User: The target is large ribosomal subunit protein uL29: MMKANELREKSAQQLNEQLLGLLRDQFNLRMQKATGQLGQSHLLSQVKRDIARVKTVLNQQAGK

The starting antibody Fv, with heavy (HC) and light (LC) chains each numbered sequentially, is: VH: QVQLVQSGAEVKKPGASVKVSCKASGYTFTDYPINWVRQATGQGLEWMGWMQPLLGLTGYAQKFQGRVTMTRNTSISTAYMELSSLRSEDTAVYYCARLRIGDDDDYPSGMDVWGQGTTVTVSS VL: QSVLTQPPSVSAAPGQKVTISCSGSSSKIARANMYWYQQLPGTAPKLLIYSNNKRPSGIPDRFSGSKSGTSATLGITGLQTGDEADYYCGTLLNNNTAYWVFGGGTKLTVL

A model of the two together, with the target as the first chain:
């Protein structure tokens, strides 16, 4: 799980790159679940929370 | 109401290409993949590929790899499937379908919304 | 040969019960979810059963699904003439990427 203070130290470019990676991971995990191959169901919840945190930090930077 | 509306019928000669459109409405287009499935007259369903609209990711059936391209324009919530080097055996009805997948075990899933189909006829 | 095998046709009288089988040829099917699609004449397929045995909203409970190992069954009770259609089983598998596999379809005739 990502920590908000670590994310605030990153540039907007780094955060966007991380966001794209997380979105790709979420899609792959959803497809693994749909194919019956996802053994660790908590990984989807974790990625969803990480995406939300990155988006929140991106919005805080844009408001500055 | 969730809806997928496809472009009209096409008549093509062998060797040409066809591009079929699929306009989504009633839901957030970028949330779910669009699948393309075709059906020749009197035949079963044949899966061609999926396209994930948010990132433009694709996965193609091996049979169509190199001949099919699936794209989108997110600003008009529209998916596209282009099939090149057409042959008579490509004559079929082409469907787009939304693949609904979610995070929860009880989340409704599957190809839950289908377009009306686009007839493509390839004749010499 | 086919990953999912269905009988080509089944028939029964109005009011009766029918089952449609779907047999998987690969052990991957045992872990995969099975889906069923109804295709009325001249129309697009419609999702009938998802995740082996669940019905989308609007599908009456006289349609049921089950799966055991690599075999799945669609059950239809209280047959109506409007149930006359083609029925496809399908599953989402993975080989480096996710892909759909469909059965050959079963034509249901209501006599």
């Amino acid at each position: 799980m990502m920590k908000a203070n670590e994310l605030r130290e990153k540039s907007a470019q780094q955060l966007n790159e991380q966001l794209l990676g997380l979105l790709r991971d979420q899609f792959n995990l959803r497809m693994q679940k749909a194919t019956g191959q996802l053994g660790q169901s908590h990984l989807l919840s974790q990625v969803k929370r990480d995406i939300a945190r990155v988006k929140t930090v991106l919005n805080q930077q844009a408001g500055k | 109401q969730v809806q997928l509306v496809q472009s009209g019928a096409e008549v093509k000669k062998p060797g040409a290409s066809v591009k079929v459109s699929c306009k989504a409405s009633g839901y957030t287009f970028t949330d779910y993949p669009i699948n393309w499935v075709r059906q020749a007259t009197g035949q079963g369903l044949e899966w061609m590929g999926w396209m994930q609209p948010l990132l433009g990711l694709t996965g193609y059936a091996q049979k169509f790899q190199g001949r099919v391209t699936m794209t989108r324009n997110t600003s008009i919530s529209t998916a596209y499937m282009e099939l090149s080097s057409l042959r008579s055996e490509d004559t079929a009805v082409y469907y787009c379908a939304r693949l609904r997948i979610g995070d929860d075990d009880d989340y409704p899933s599957g190809m839950d919304v289908w377009g009306q189909g686009t007839t493509v006829t390839v004749s010499s | 040969q086919s990953v999912l095998t269905q009988p080509p046709s089944v028939s029964a009288a109005p009011g009766q019960k029918v089952t449609i089988s779907c047999s998987g040829s690969s052990s991957k099917i045992a872990r995969a979810n099975m889906y069923w699609y109804q295709q009325l004449p001249g129309t697009a397929p419609k999702l009938l059963i998802y995740s082996n045995n669940k019905r989308p909203s609007g599908i009456p409970d006289r349609f049921s699904g089950s799966k055991s190992g690599t075999s799945a069954t669609l059950g239809i009770t209280g047959l109506q003439t409007g149930d006359e259609a083609d029925y496809y089983c399908g599953t989402l598998l993975n080989n480096n990427t996710a892909y759909w596999v469909f059965g050959g379809g079963t034509k249901l005739t209501v006599l």

Model: All structures and outcomes here are computed predictions, and none has been confirmed by experiment.

User: What do HC L57->R and HC D105->T do?

Model: They are predicted to be harmful, so the starting design remains the current lead. HC L57 rests against target R24 and F27, and HC D105 forms a salt bridge with target K33. The variant cannot be placed reliably, so repulsion between the arginines is only a possible cause.

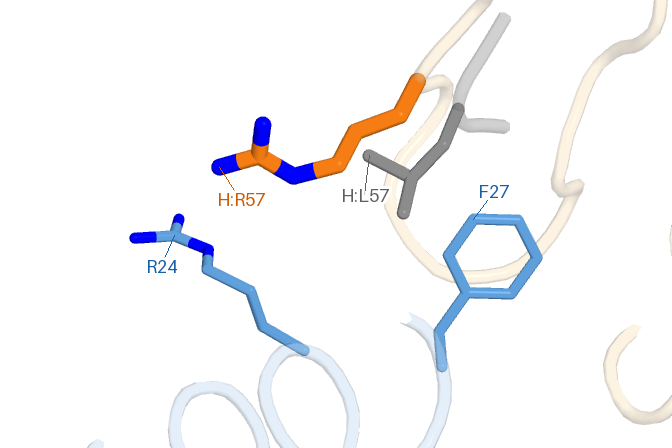
HC L57->R beside target R24 and F27, with the old side chain gray, the new one orange and target residues blue. Throughout, dashed lines are the polar contacts of just the one model drawn; only those that persist from model to model count as bonds in the text.

User: What about HC I101->D with LC L93->S?

Model: This step is a predicted loss. HC I101 lies against target R30 and M31, while LC L93 grazes target T35. The variant's placement is uncertain, but burying a charge where a hydrocarbon sits is plausibly costly.

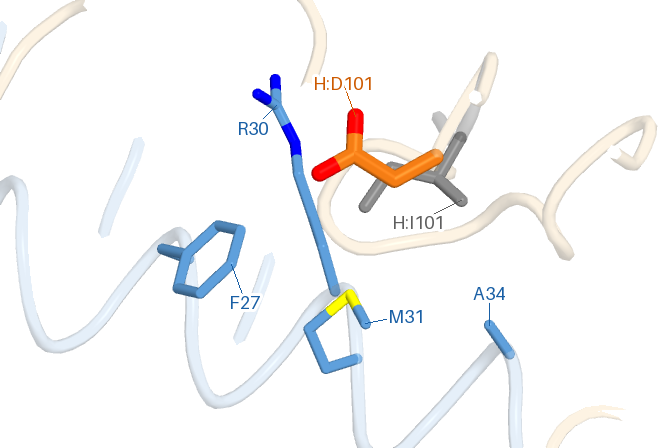
HC I101->D, overlaid on the earlier design's pose, with target F27, R30, M31 and A34.

User: And HC I101->L with HC P108->Y?

Model: The modelled interface improves, and this becomes the current lead. In CDR-H3, leucine keeps the contacts with target R30 and M31 and also reaches F27, while HC W50 gains target M31. Neither residue at HC 108 makes steady contact. Leucine's shape may suit this hydrophobic patch better, though the step does not separate the mutations.

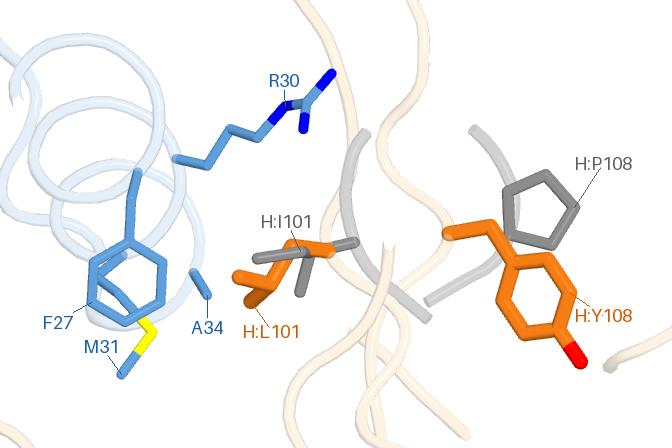
HC I101->L and HC P108->Y with target F27, R30, M31 and A34.

User: How do HC D105->Y and LC A32->S fare?

Model: They are predicted to be neutral and are not kept. Before and after, HC 105 only brushes target K33 and LC 32 only brushes target T35, which may explain the tolerance. HC L57 picks up contact with target R24 without evident benefit.

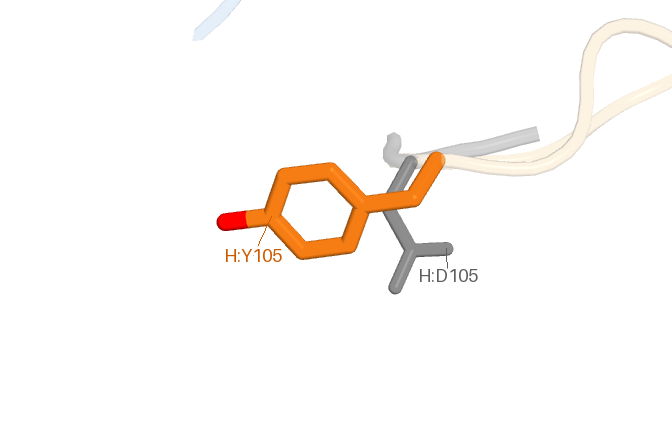
HC D105->Y, with no target residue near enough to draw.

User: What happens with HC P33->M and HC Q52->D?

Model: The pair is predicted to be beneficial and joins the current lead. In CDR-H1, proline hardly reaches target F27, whereas the longer methionine lies against both F27 and M31, probably covering more nonpolar surface. HC 52 stays against target F27. LC N94 gains a hydrogen bond to target T35, and LC A98 meets target M31. In exchange, HC L54 leaves target L23, LC L92 leaves target A34, and HC D103 loses its backbone hydrogen bond to target K33.

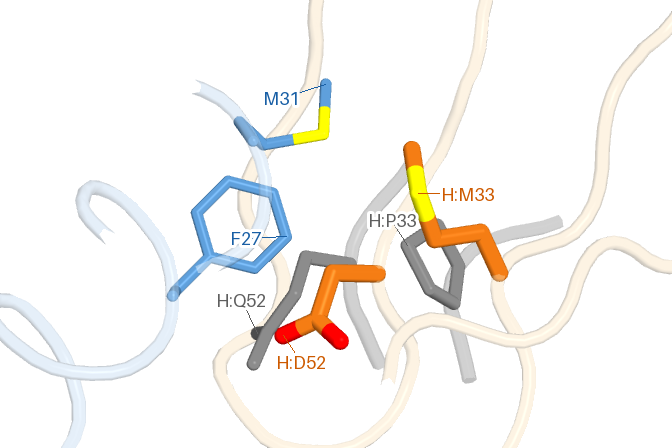
HC P33->M and HC Q52->D with target F27 and M31.

User: What about HC Y108->P with LC N94->A?

Model: This is predicted to be harmless, but the current lead stays. Proline gives up faint contacts with target R30, K33 and A34. Alanine still touches target T35, without the hydrogen bond to it or the contact with Q37. HC D103 regains its backbone bond to target K33, perhaps compensating.

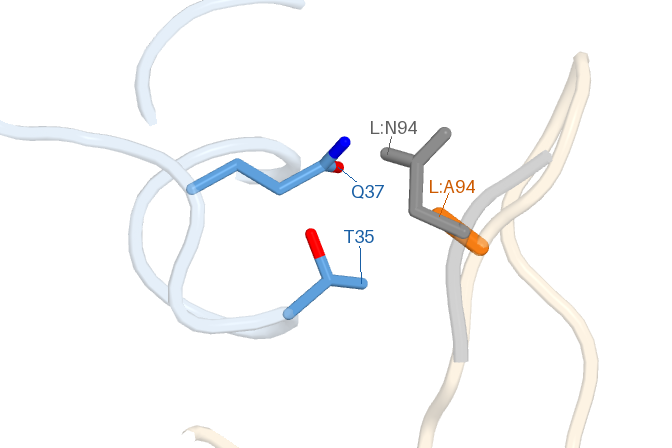
LC N94->A with target T35 and Q37.

User: And HC D52->Y with HC L55->Q?

Model: The modelled interface deteriorates sharply. Tyrosine still meets target F27, but glutamine trades leucine's packing against target L23 and R24 for a hydrogen bond to the L20 backbone. HC D103 also loses its salt bridge with target K48. A polar bond may be a poor replacement for that packing, though tyrosine's bulk could also matter.

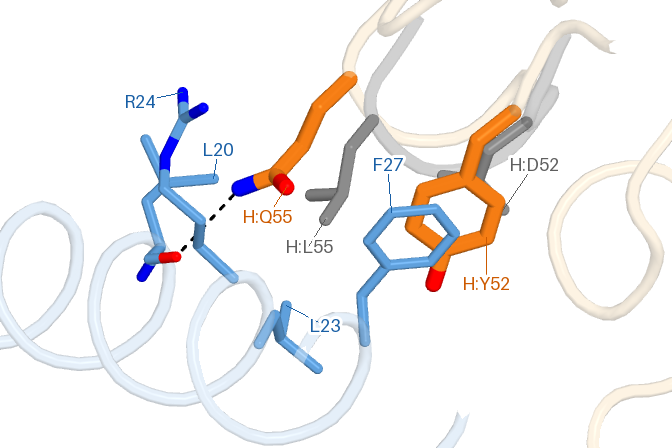
HC L55->Q and HC D52->Y with target L20, L23, R24 and F27.

User: What comes of HC Y107->D with LC N94->A?

Model: It is a predicted gain, and both mutations are carried forward. HC 107 goes from resting on target K33 to skimming it, and LC A94 again keeps only its packing with target T35. HC D103 and D104 gain backbone hydrogen bonds to target K33, and HC D104 bonds to target S45, although HC D103 loses its bridge to target K48. The smaller, acidic residue may let CDR-H3 settle against this basic surface, but its effect is not isolated.

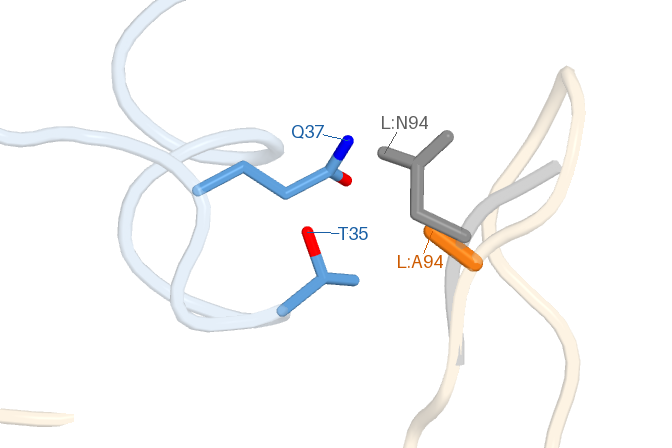
LC N94->A beside target T35 and Q37.

User: How about HC L55->M and HC G102->R?

Model: They are predicted to be strongly deleterious. Methionine preserves the contacts with target L23 and R24, while arginine, replacing a glycine that grazes target R30, lightly touches R30 and K33. LC R31 gains a bond to the target G36 backbone, but HC L101 loses target F27, HC D104 its bridge to target K48, and HC D106 its backbone bond to target K33. A bulky cation near basic residues may unsettle CDR-H3.

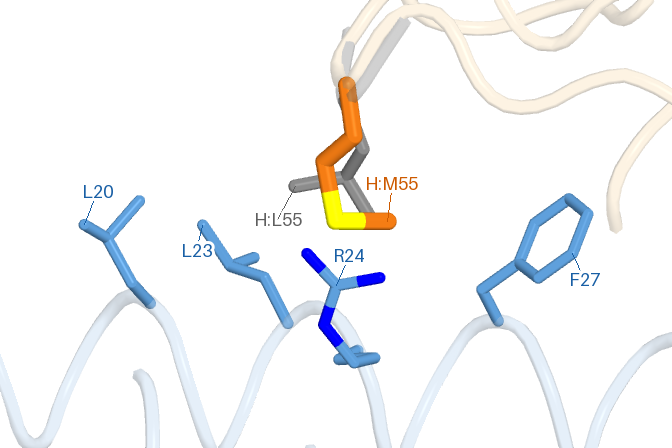
HC L55->M with target L20, L23, R24 and F27.

User: What do HC L54->H and HC D106->S do?

Model: They bring a large predicted loss. Histidine sits against target L23 as leucine does, but is more polar. Serine lacks the backbone hydrogen bond of HC D106 to target K33, and HC D104 loses its own as well. Either poorer hydrophobic matching or a loosened loop could be responsible.

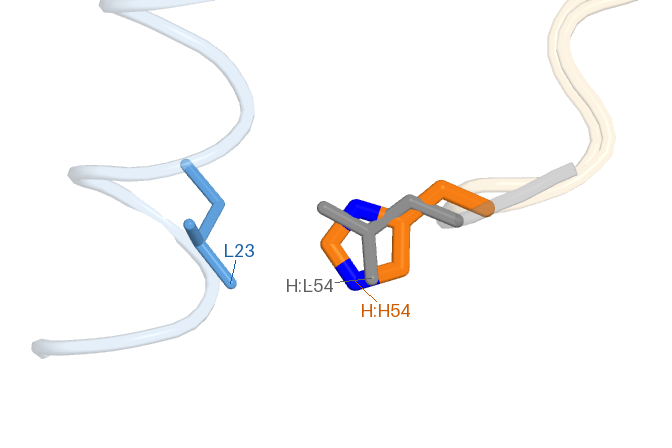
HC L54->H with target L23.

User: And HC Y108->L with LC R31->Q?

Model: The modelled interface is about as good as before, and neither mutation is adopted. Leucine covers target A34 as tyrosine does, and LC 31 stays at the fringe of target G36. HC L101 and G102 gain backbone hydrogen bonds to target R30, possibly offsetting the one HC D104 loses to target K33.

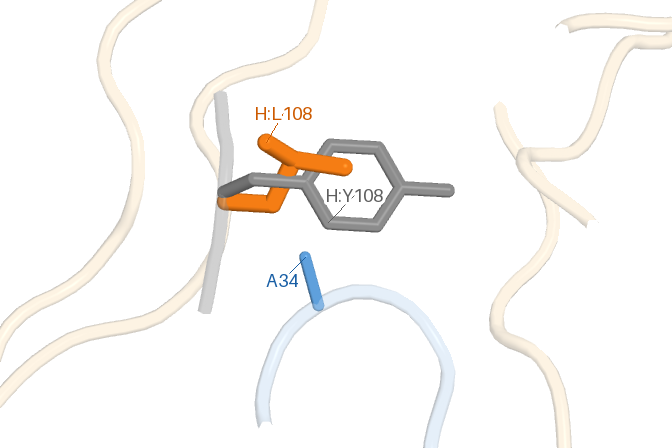
HC Y108->L with target A34.

User: What about HC L101->V with HC D103->E?

Model: This step is predicted to be very harmful. The shorter valine touches target R30, M31 and A34 but misses F27. Glutamate keeps the charge yet loses the salt bridge to target R30 and the backbone bond to K33, merely brushing K33, L44 and K48. HC W50 also loses target M31, and HC D104 its bonds to target K33 and S45. Side-chain length seems to matter even when the chemistry is conserved.

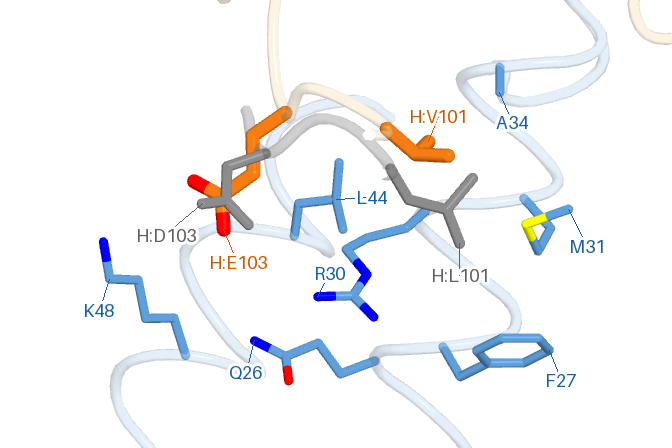
HC D103->E and HC L101->V with target Q26, F27, R30, M31, A34, L44 and K48.

User: How do HC D104->L and LC L93->T fare?

Model: The modelled interface deteriorates. Leucine lies against target L44 and S45, giving up aspartate's bonds to K33 and S45 and its salt bridge with K48. HC G102 gains a backbone bond to target R30, but HC L101, D103 and D106 lose their respective links to target F27, R30 and K33. LC 93 stays marginal at target T35, so the lost aspartate is the likelier cause.

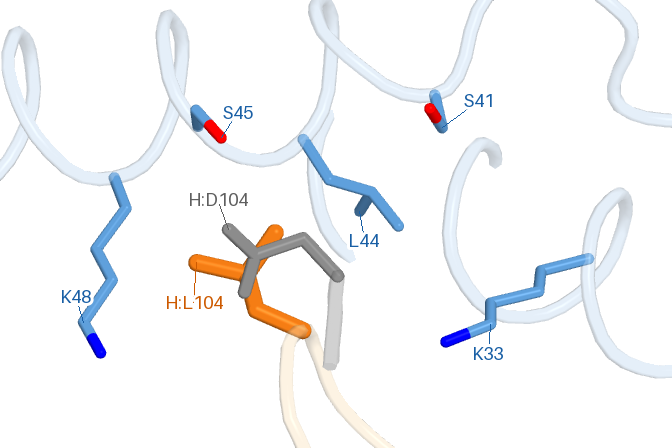
HC D104->L with target K33, S41, L44, S45 and K48.

User: What happens with HC L101->V and LC A94->N?

Model: A large predicted loss follows. Valine keeps target R30 and M31 but again misses F27, and HC D104 loses its bond to target S45. Asparagine keeps target T35 and adds a hydrogen bond to Q37. Since earlier leads carry that asparagine, suspicion falls mainly on valine.

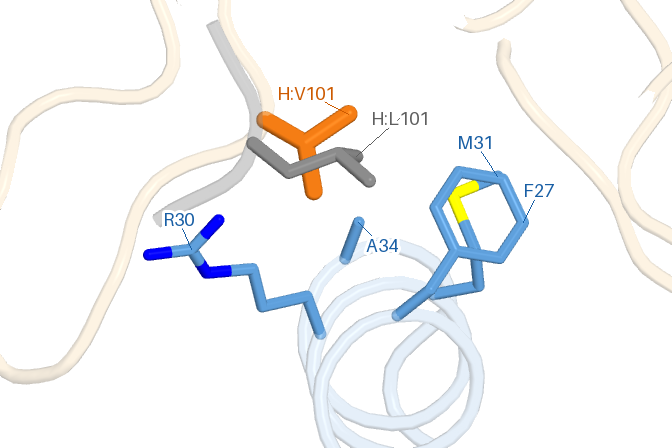
HC L101->V with target F27, R30, M31 and A34.

User: And HC D52->M with HC D105->E?

Model: The pair is predicted to be neutral, leaving the current lead unchanged. Methionine meets target F27 as aspartate does, and HC 105 still only skims target K33. New backbone bonds from HC L101 and G102 to target R30 bring no clear advantage.

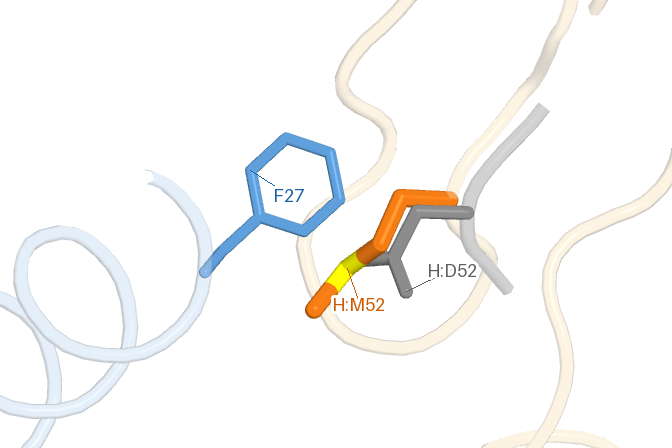
HC D52->M with target F27.

User: What about HC D104->Q with LC L92->F?

Model: They are predicted to be deleterious. Glutamine touches target S41 and keeps the bond to S45, but loses the K48 salt bridge and the K33 backbone bond. Phenylalanine extends leucine's contact with target T35 to M31 and A34, while HC L101, HC Y108 and LC A98 lose target F27, A34 and M31, respectively. Lost charge or crowding by the ring could explain this.

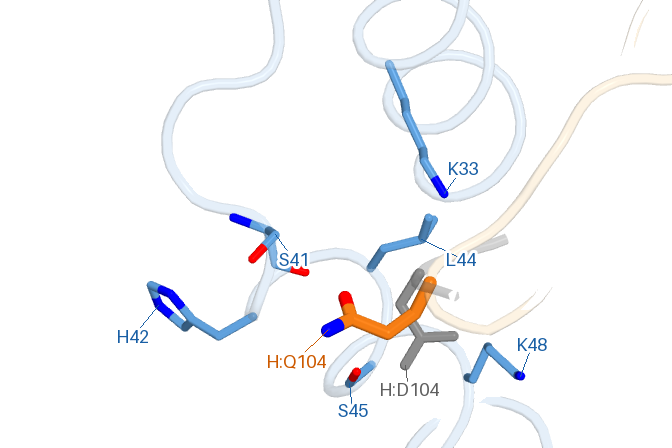
HC D104->Q with target K33, S41, H42, L44, S45 and K48.

User: Which design is best overall, and what does this target want?

Model: The best carries HC P33->M, Q52->D, I101->L, Y107->D and P108->Y, plus LC N94->A. It is a large predicted gain over the start, with moderate confidence in the modelled interface. Its sequence is: VH: QVQLVQSGAEVKKPGASVKVSCKASGYTFTDYMINWVRQATGQGLEWMGWMDPLLGLTGYAQKFQGRVTMTRNTSISTAYMELSSLRSEDTAVYYCARLRLGDDDDDYSGMDVWGQGTTVTVSS VL: QSVLTQPPSVSAAPGQKVTISCSGSSSKIARANMYWYQQLPGTAPKLLIYSNNKRPSGIPDRFSGSKSGTSATLGITGLQTGDEADYYCGTLLANNTAYWVFGGGTKLTVL

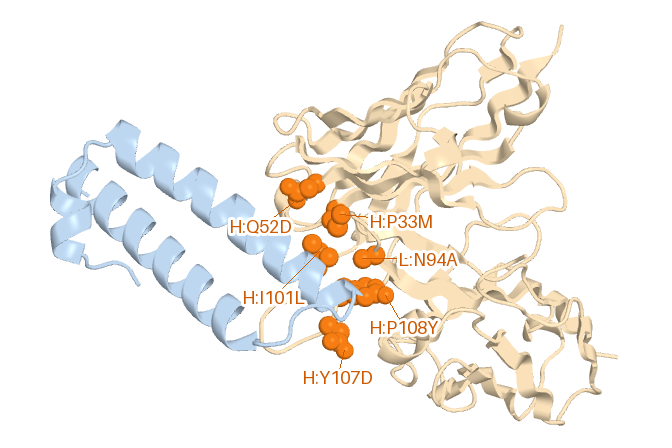
The final complex, with the target pale blue, the binder pale orange and side chains that differ from the start as orange spheres.

The predictions favor hydrophobic cover of target F27 and M31 by HC M33, W50 and L101, with HC L54 and L55 against target L23. They also favor an acidic CDR-H3, where HC D103 pairs with target R30, HC D104 pairs with target K48, and both join HC D106 in backbone bonds to target K33. LC L92 and A94 add nonpolar contact at target T35, as LC A98 does at target M31. HC 52, 105 and 108 accept some variety.

Because the mutations come in pairs, individual preferences are inferred. The predictions argue against valine or aspartate at HC 101, arginine at HC 102, a longer side chain at HC 103, loss of charge at HC 104, and polar replacements for the CDR-H2 leucines.